# Mutating a minibinder against a TRM112-like protein

An arginine sits just after the first residue of the target, the multifunctional methyltransferase subunit TRM112-like protein from Ochrophyta. It pairs with acidic side chains on the first helix of a 66-residue minibinder. All structures and binding effects here are computed, and none has been tested by experiment.

Target sequence: MRLLTHNVLRSPMKGVVEGYPLRIEATDVQMVESEVKEEFVKHMATTLDWGALCKAAAEVGMPEGSLPPALTPELLEDSSFLEALHRVLMDMHVVEGTLVCPETGRRFPIAEGVPNLMCTEDEVR

Starting binder: QKKKDSYEDFLEELRRTIDQLGRNLIEFLKKAKSSKSEDGEEIIKNFIEQILKLFIQLIKIFKYLQ

Co-folded model of the target and the binder:
Amino acid sequence: MRLLTHNVLRSPMKGVVEGYPLRIEATDVQMVESEVKEEFVKHMATTLDWGALCKAAAEVGMPEGSLPPALTPELLEDSSFLEALHRVLMDMHVVEGTLVCPETGRRFPIAEGVPNLMCTEDEVR
Amino acid sequence: QKKKDSYEDFLEELRRTIDQLGRNLIEFLKKAKSSKSEDGEEIIKNFIEQILKLFIQLIKIFKYLQ
Repeated sequence: MRLLTHNVLRSPMKGVVEGYPLRIEATDVQMVESEVKEEFVKHMATTLDWGALCKAAAEVGMPEGSLPPALTPELLEDSSFLEALHRVLMDMHVVEGTLVCPETGRRFPIAEGVPNLMCTEDEVR
Repeated sequence: QKKKDSYEDFLEELRRTIDQLGRNLIEFLKKAKSSKSEDGEEIIKNFIEQILKLFIQLIKIFKYLQ
């Protein structure tokens, strides 16, 4: 699971008001370097919930200060920032772990990089 | 099968994620078929909305892969 994907996920359960962002409990995180495409990363930066991204980055073990606390127009023109954002969005992989609803504590497994949002998982850890 | 481009790998990851969410929805529908719960409609809606968001993200990536 890439953090770009995580940013769009939420708890599917009925009556959950604050099922976003899902908390990440990662047990296998891989960093796989790839070619940076600045225009894509710049576009995606404007579409993300930035607070959710920063929280997720910290939860998967990215160093403090890997991302600024807020976007500014100047950052979108900074190649070093776009490279750092690319590493967070595209190169970071949660291969194994658990997503946890911040409201209910319901747990959803991540296996082989794919989240599994089972709706009746109250009885499953 | 193995790709150098991280964006092609990401497209495959999205496909696998959409497929898994679709399976989650189908398994829920099988269980809910014997239940007279109104909660089922809301859960179906939430799965569909997330699947659609992933498809929109896939379309956006495709736009920038050139």

Each candidate mutates the reference, the best binder so far, and is compared with it. Mutations are always in the binder.

## Candidate 1

Problem: S6, in helix 1, only grazes target R2 and S34. What does S6->P do?

Solution: The modelled interaction gets stronger, and this becomes the reference. Proline rests against target S34, K37 and M90, while binder K4 gains a backbone hydrogen bond to target E35 and binder D5 a salt bridge to target K37. A compact nonpolar residue may suit this spot better than serine.

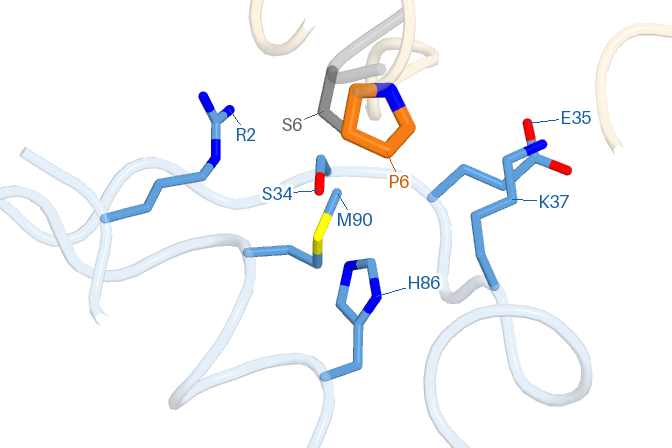
S6->P beside target S34, K37 and M90, with the old side chain gray, the new one orange and target residues blue. These views use one predicted model apiece and draw its polar contacts as dashes; a bond that most other predictions lack is treated as absent in the text.

## Candidate 2

Problem: Loop residue K3 touches target S34 and E35, near the like charge of R87. How does K3->R fare?

Solution: Predicted binding is about the same, so K3 stays. Arginine forms a salt bridge with target E33 but remains near R87, which may offset it.

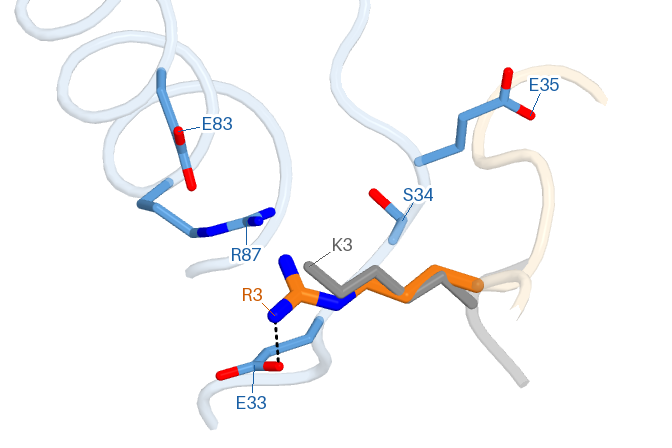
K3->R with target E33, S34, E35 and R87.

## Candidate 3

Problem: P6 contacts target S34, K37 and M90, while E42 in helix 2 brushes target K14 and G15. What follows from P6->A with E42->D?

Solution: There is no clear predicted change, and the reference stands. Alanine makes a backbone hydrogen bond to target R2, and aspartate has no lasting contact. Position 6 apparently does not require proline's ring.

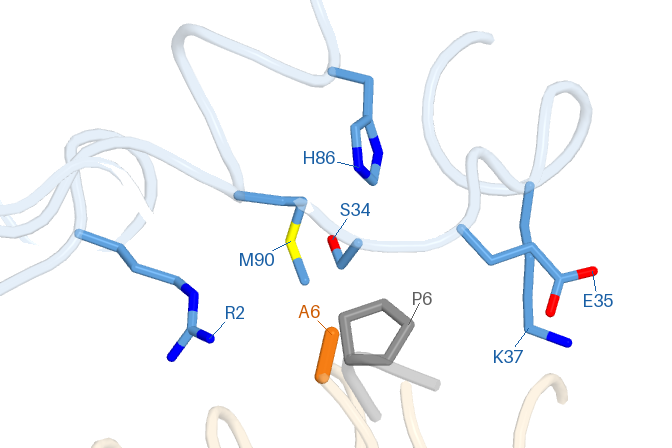
P6->A with target R2, S34, K37 and M90.

## Candidate 4

Problem: F10 in helix 1 lies against target R2, L4, F40 and M90. Q57 in helix 2 touches target M44 and hydrogen-bonds to the backbone of L4. What do F10->L and Q57->L do together?

Solution: The pair is predicted to stabilize the complex, and both are carried forward. L10 keeps the same partners, while L57 trades the hydrogen bond for nonpolar contact with target L4, alongside M44. Leucine plausibly suits that greasy patch, though this candidate cannot separate the mutations.

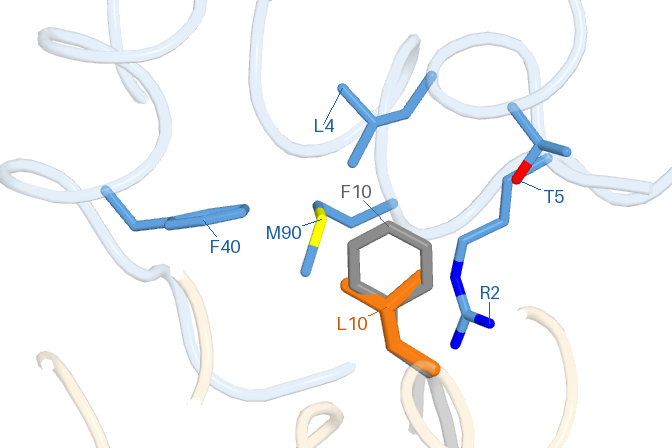
F10->L with target R2, L4, F40 and M90.

## Candidate 5

Problem: L10 touches target R2, L4, F40 and M90, and Y64 in helix 2 touches target E39 and F40. What comes of L10->F with Y64->F?

Solution: The modelled interaction holds level, and neither is kept. F10 has leucine's partners, and F64 adds target H43. Since restoring F10 costs nothing evident, Q57->L is the likelier source of the preceding gain.

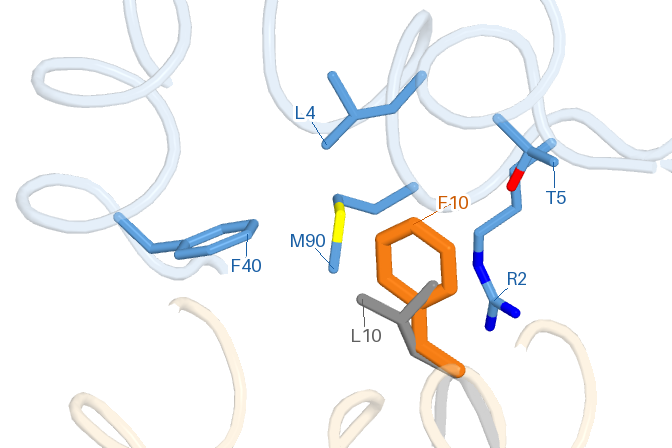
L10->F with target R2, L4, F40 and M90.

## Candidate 6

Problem: Y7 in helix 1 leans on target K37 and F40. What is the effect of Y7->L?

Solution: It is expected neither to help nor to hurt, so the reference keeps Y7. Leucine reaches the same residues, suggesting that an aromatic ring is unnecessary here.

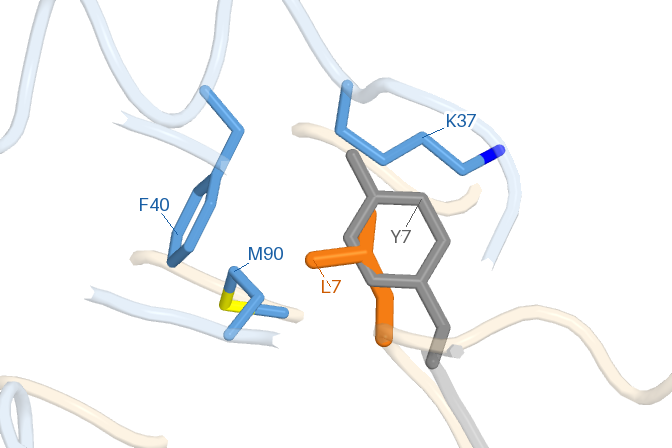
Y7->L with target K37 and F40.

## Candidate 7

Problem: Y64 sits against target E39 and F40. What does Y64->F do alone?

Solution: Predicted binding hardly moves, and Y64 remains. Phenylalanine keeps those partners and adds target H43, so the hydroxyl seems dispensable.

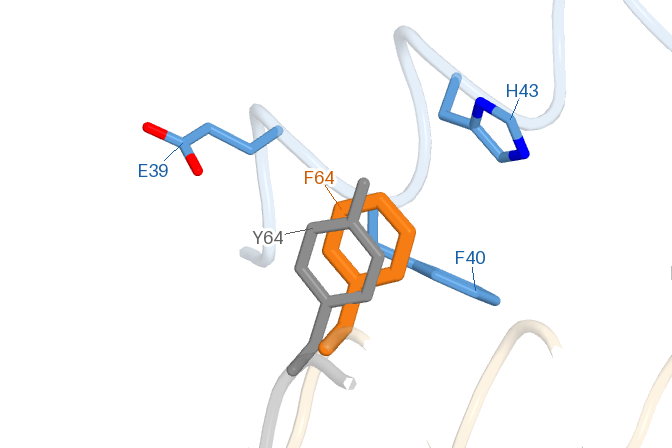
Y64->F with target E39, F40 and H43.

## Candidate 8

Problem: Loop residue K4 shares a backbone-to-backbone hydrogen bond with target E35. Does K4->R matter?

Solution: The prediction is essentially unchanged, and K4 stays. Arginine makes the same bond, which involves neither side chain.

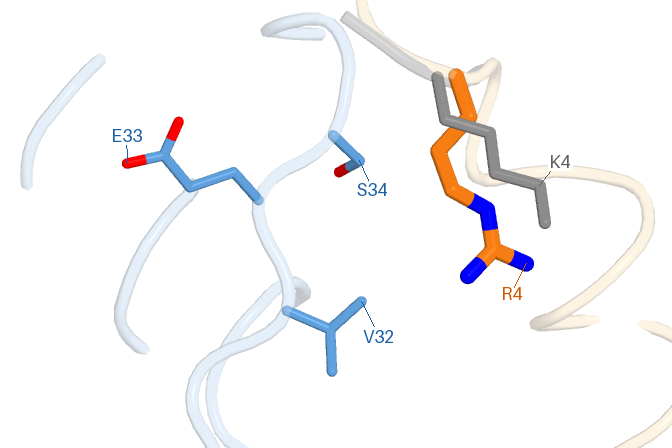
K4->R with target V32, E33 and S34.

## Candidate 9

Problem: Y7 contacts target K37 and F40. Q50 in helix 2 touches target L9 and R10 and hydrogen-bonds to the R10 backbone. How does Y7->L with Q50->I fare?

Solution: This candidate is predicted to bind more tightly and becomes the reference. L7 keeps tyrosine's partners, and I50 nestles against target R10 and P12. Target R10 also gains a hydrogen bond from binder N46 and a salt bridge from binder E49.

Because Y7->L alone was neutral, Q50->I probably drives the gain. Isoleucine may fit the proline ring and arginine's hydrocarbon stem, leaving the charged tip to polar neighbors.

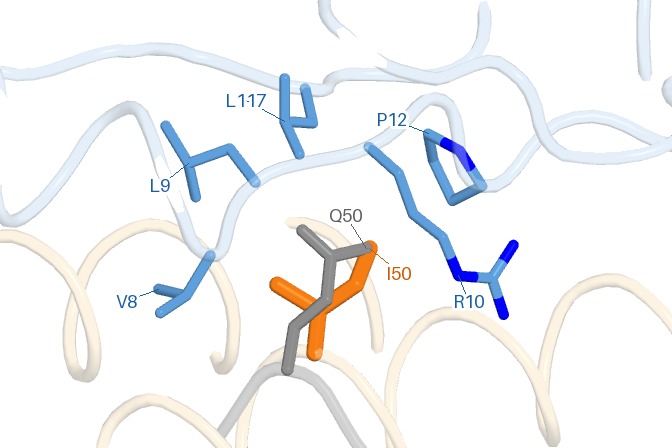
Q50->I with target L9, R10 and P12.

## Candidate 10

Problem: Loop residue D5 forms a salt bridge with target K37, and F47 in helix 2 lies on target P12, L117 and C119. What do D5->E and F47->Y bring?

Solution: They bring no clear predicted gain or loss, and neither is adopted. E5 keeps the bridge but sits near the like-charged target E35. Y47 retains the ring contacts and adds hydrogen bonds to the backbone of target L117 and C119.

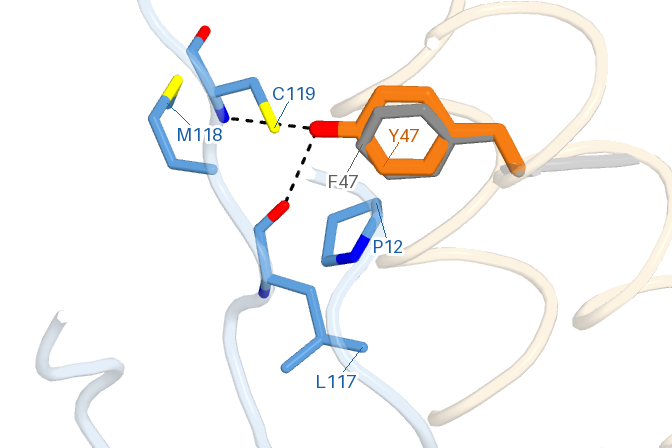
F47->Y with target P12, L117 and C119.

## Candidate 11

Problem: F47 touches target P12, L117 and C119, while Y64 now touches target E39, F40 and H43. What about F47->Y with Y64->F?

Solution: Modelled binding stays about level, leaving the reference in place. F64 keeps its partners, and Y47 again bonds to the target backbone. Those bonds may only repay the cost of taking the hydroxyl out of water.

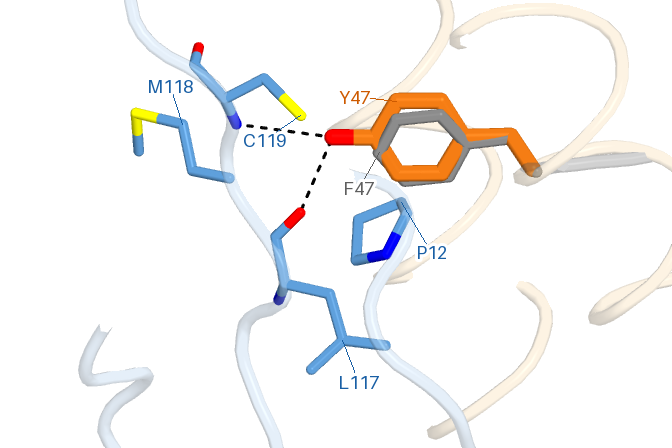
F47->Y with target P12, L117 and C119.

## Candidate 12

Problem: Loop residue A32 skims target V124, and D39 in helix 2 forms a salt bridge with target K14. What results from A32->V and D39->N?

Solution: The complex is predicted to be about as stable as before, so both are dropped. Valine sits more fully against V124, and asparagine replaces the bridge with a hydrogen bond. Binder N46 and E49 lose their hold on target R10, so gains and losses may cancel.

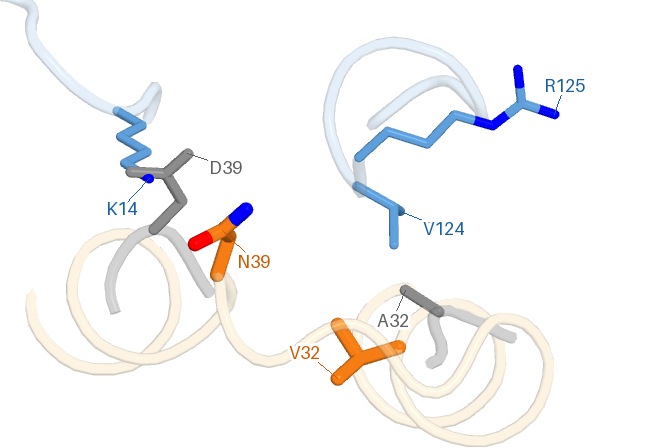
D39->N and A32->V with target K14 and V124.

## Candidate 13

Problem: L10 meets target R2, L4, F40 and M90, and K60 in helix 2 meets target M44. How do L10->F and K60->E compare?

Solution: The modelled interaction is similar, and the reference is retained. F10 loses touch with target F40, while E60 keeps M44 and hydrogen-bonds to target H43. Position 60 seems to tolerate either charge.

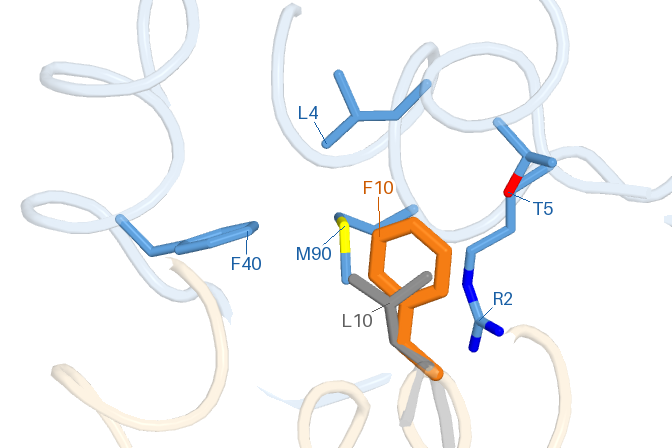
L10->F with target R2, L4, F40 and M90.

## Candidate 14

Problem: L7 contacts target K37 and F40. N24 in helix 1 hydrogen-bonds to target N116 and the L117 backbone, and touches L117 and M118. What happens with L7->E and N24->I?

Solution: The modelled interaction gets weaker, and the pair is discarded. E7 keeps its partners and adds a salt bridge to target K37. I24 touches target N116 and M118, but its side chain cannot hydrogen-bond. The lost bonds are a plausible cause, though a charge beside target F40 could also contribute.

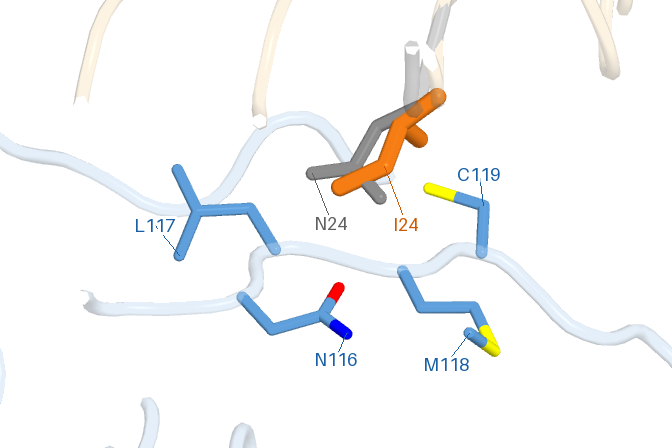
N24->I with target N116, L117 and M118.

## Candidate 15

Problem: In helix 2, I56 has no lasting target contact and I61 touches target F40. What do I56->E and I61->T change?

Solution: Predicted binding is much the same, and neither is kept. E56 also stays clear of the target, and T61 still reaches F40, perhaps through its methyl group.

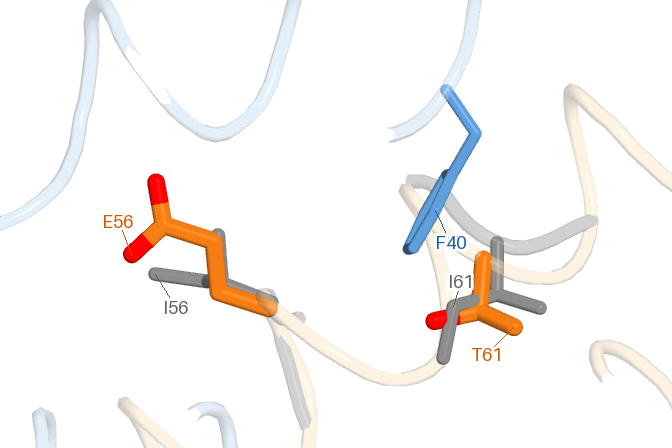
I61->T and I56->E with target F40.

## Candidate 16

Problem: N24 hydrogen-bonds to target N116 and the L117 backbone, while E42 rests against target K14. What is the effect of N24->M with E42->D?

Solution: The result is a predicted loss, so the reference stands. M24 touches target N116 and M118 without the hydrogen bonds, and D42 loses K14. E42->D appeared in a neutral pair earlier, whereas both candidates replacing N24 fare worse. That points to asparagine's amide, although position 24 is never mutated alone.

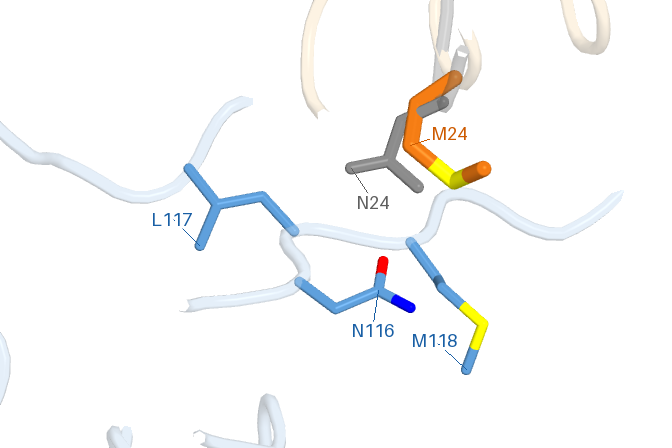
N24->M with target N116, L117 and M118.

## Candidate 17

Problem: I61 lies against target F40. What does I61->T do by itself?

Solution: No clear effect is predicted, and I61 stays. Threonine preserves the contact, so a smaller branched side chain appears sufficient.

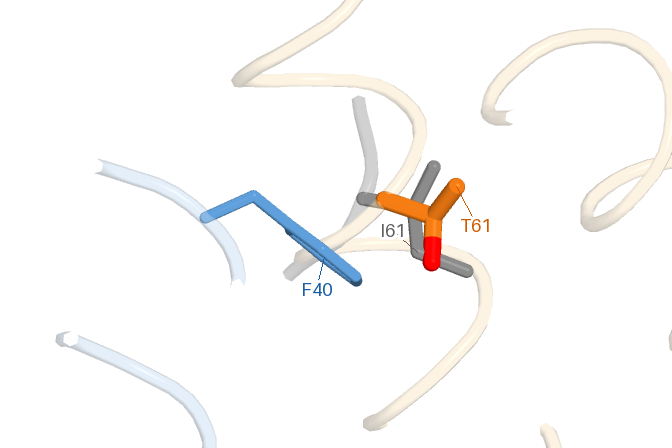
I61->T with target F40.

## The best design

Candidate 9 is the best overall, carrying S6->P, Y7->L, F10->L, Q50->I and Q57->L. It is predicted to bind far more tightly than the starting binder, and its interface is modelled with confidence.

Final binder: QKKKDPLEDLLEELRRTIDQLGRNLIEFLKKAKSSKSEDGEEIIKNFIEIILKLFILLIKIFKYLQ

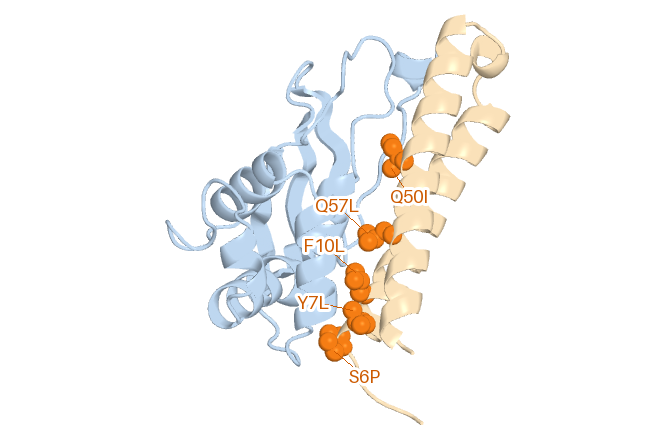
The whole final complex, with the target pale blue, the binder pale orange and side chains that differ from the start as orange spheres.

## What this target wants

The predictions favor nonpolar side chains over the target's L4, F40, M44 and M90 patch. Leucine appears to suit binder position 57, while 7 and 10 accept leucine or an aromatic residue. Position 6 favors something compact, such as proline or alanine. Near target R10 and P12, the models favor isoleucine at 50, with polar N46 and E49 nearby and either phenylalanine or tyrosine at 47.

Polar contacts also carry the modelled interface. Asparagine at 24 hydrogen-bonds to target N116 and the L117 backbone, and hydrophobic replacements there are the clearest thing to avoid. Binder D9 and E13 pair with target R2, and binder R16, T17, Q20 and L21 line the target's V114 to L117 loop, though none of these is tested by mutation.

Extra salt bridges or hydrogen bonds from positions 3, 47 and 60 bring no clear predicted benefit. The predictions favor matching nonpolar surfaces while preserving the hydrogen bonds at position 24.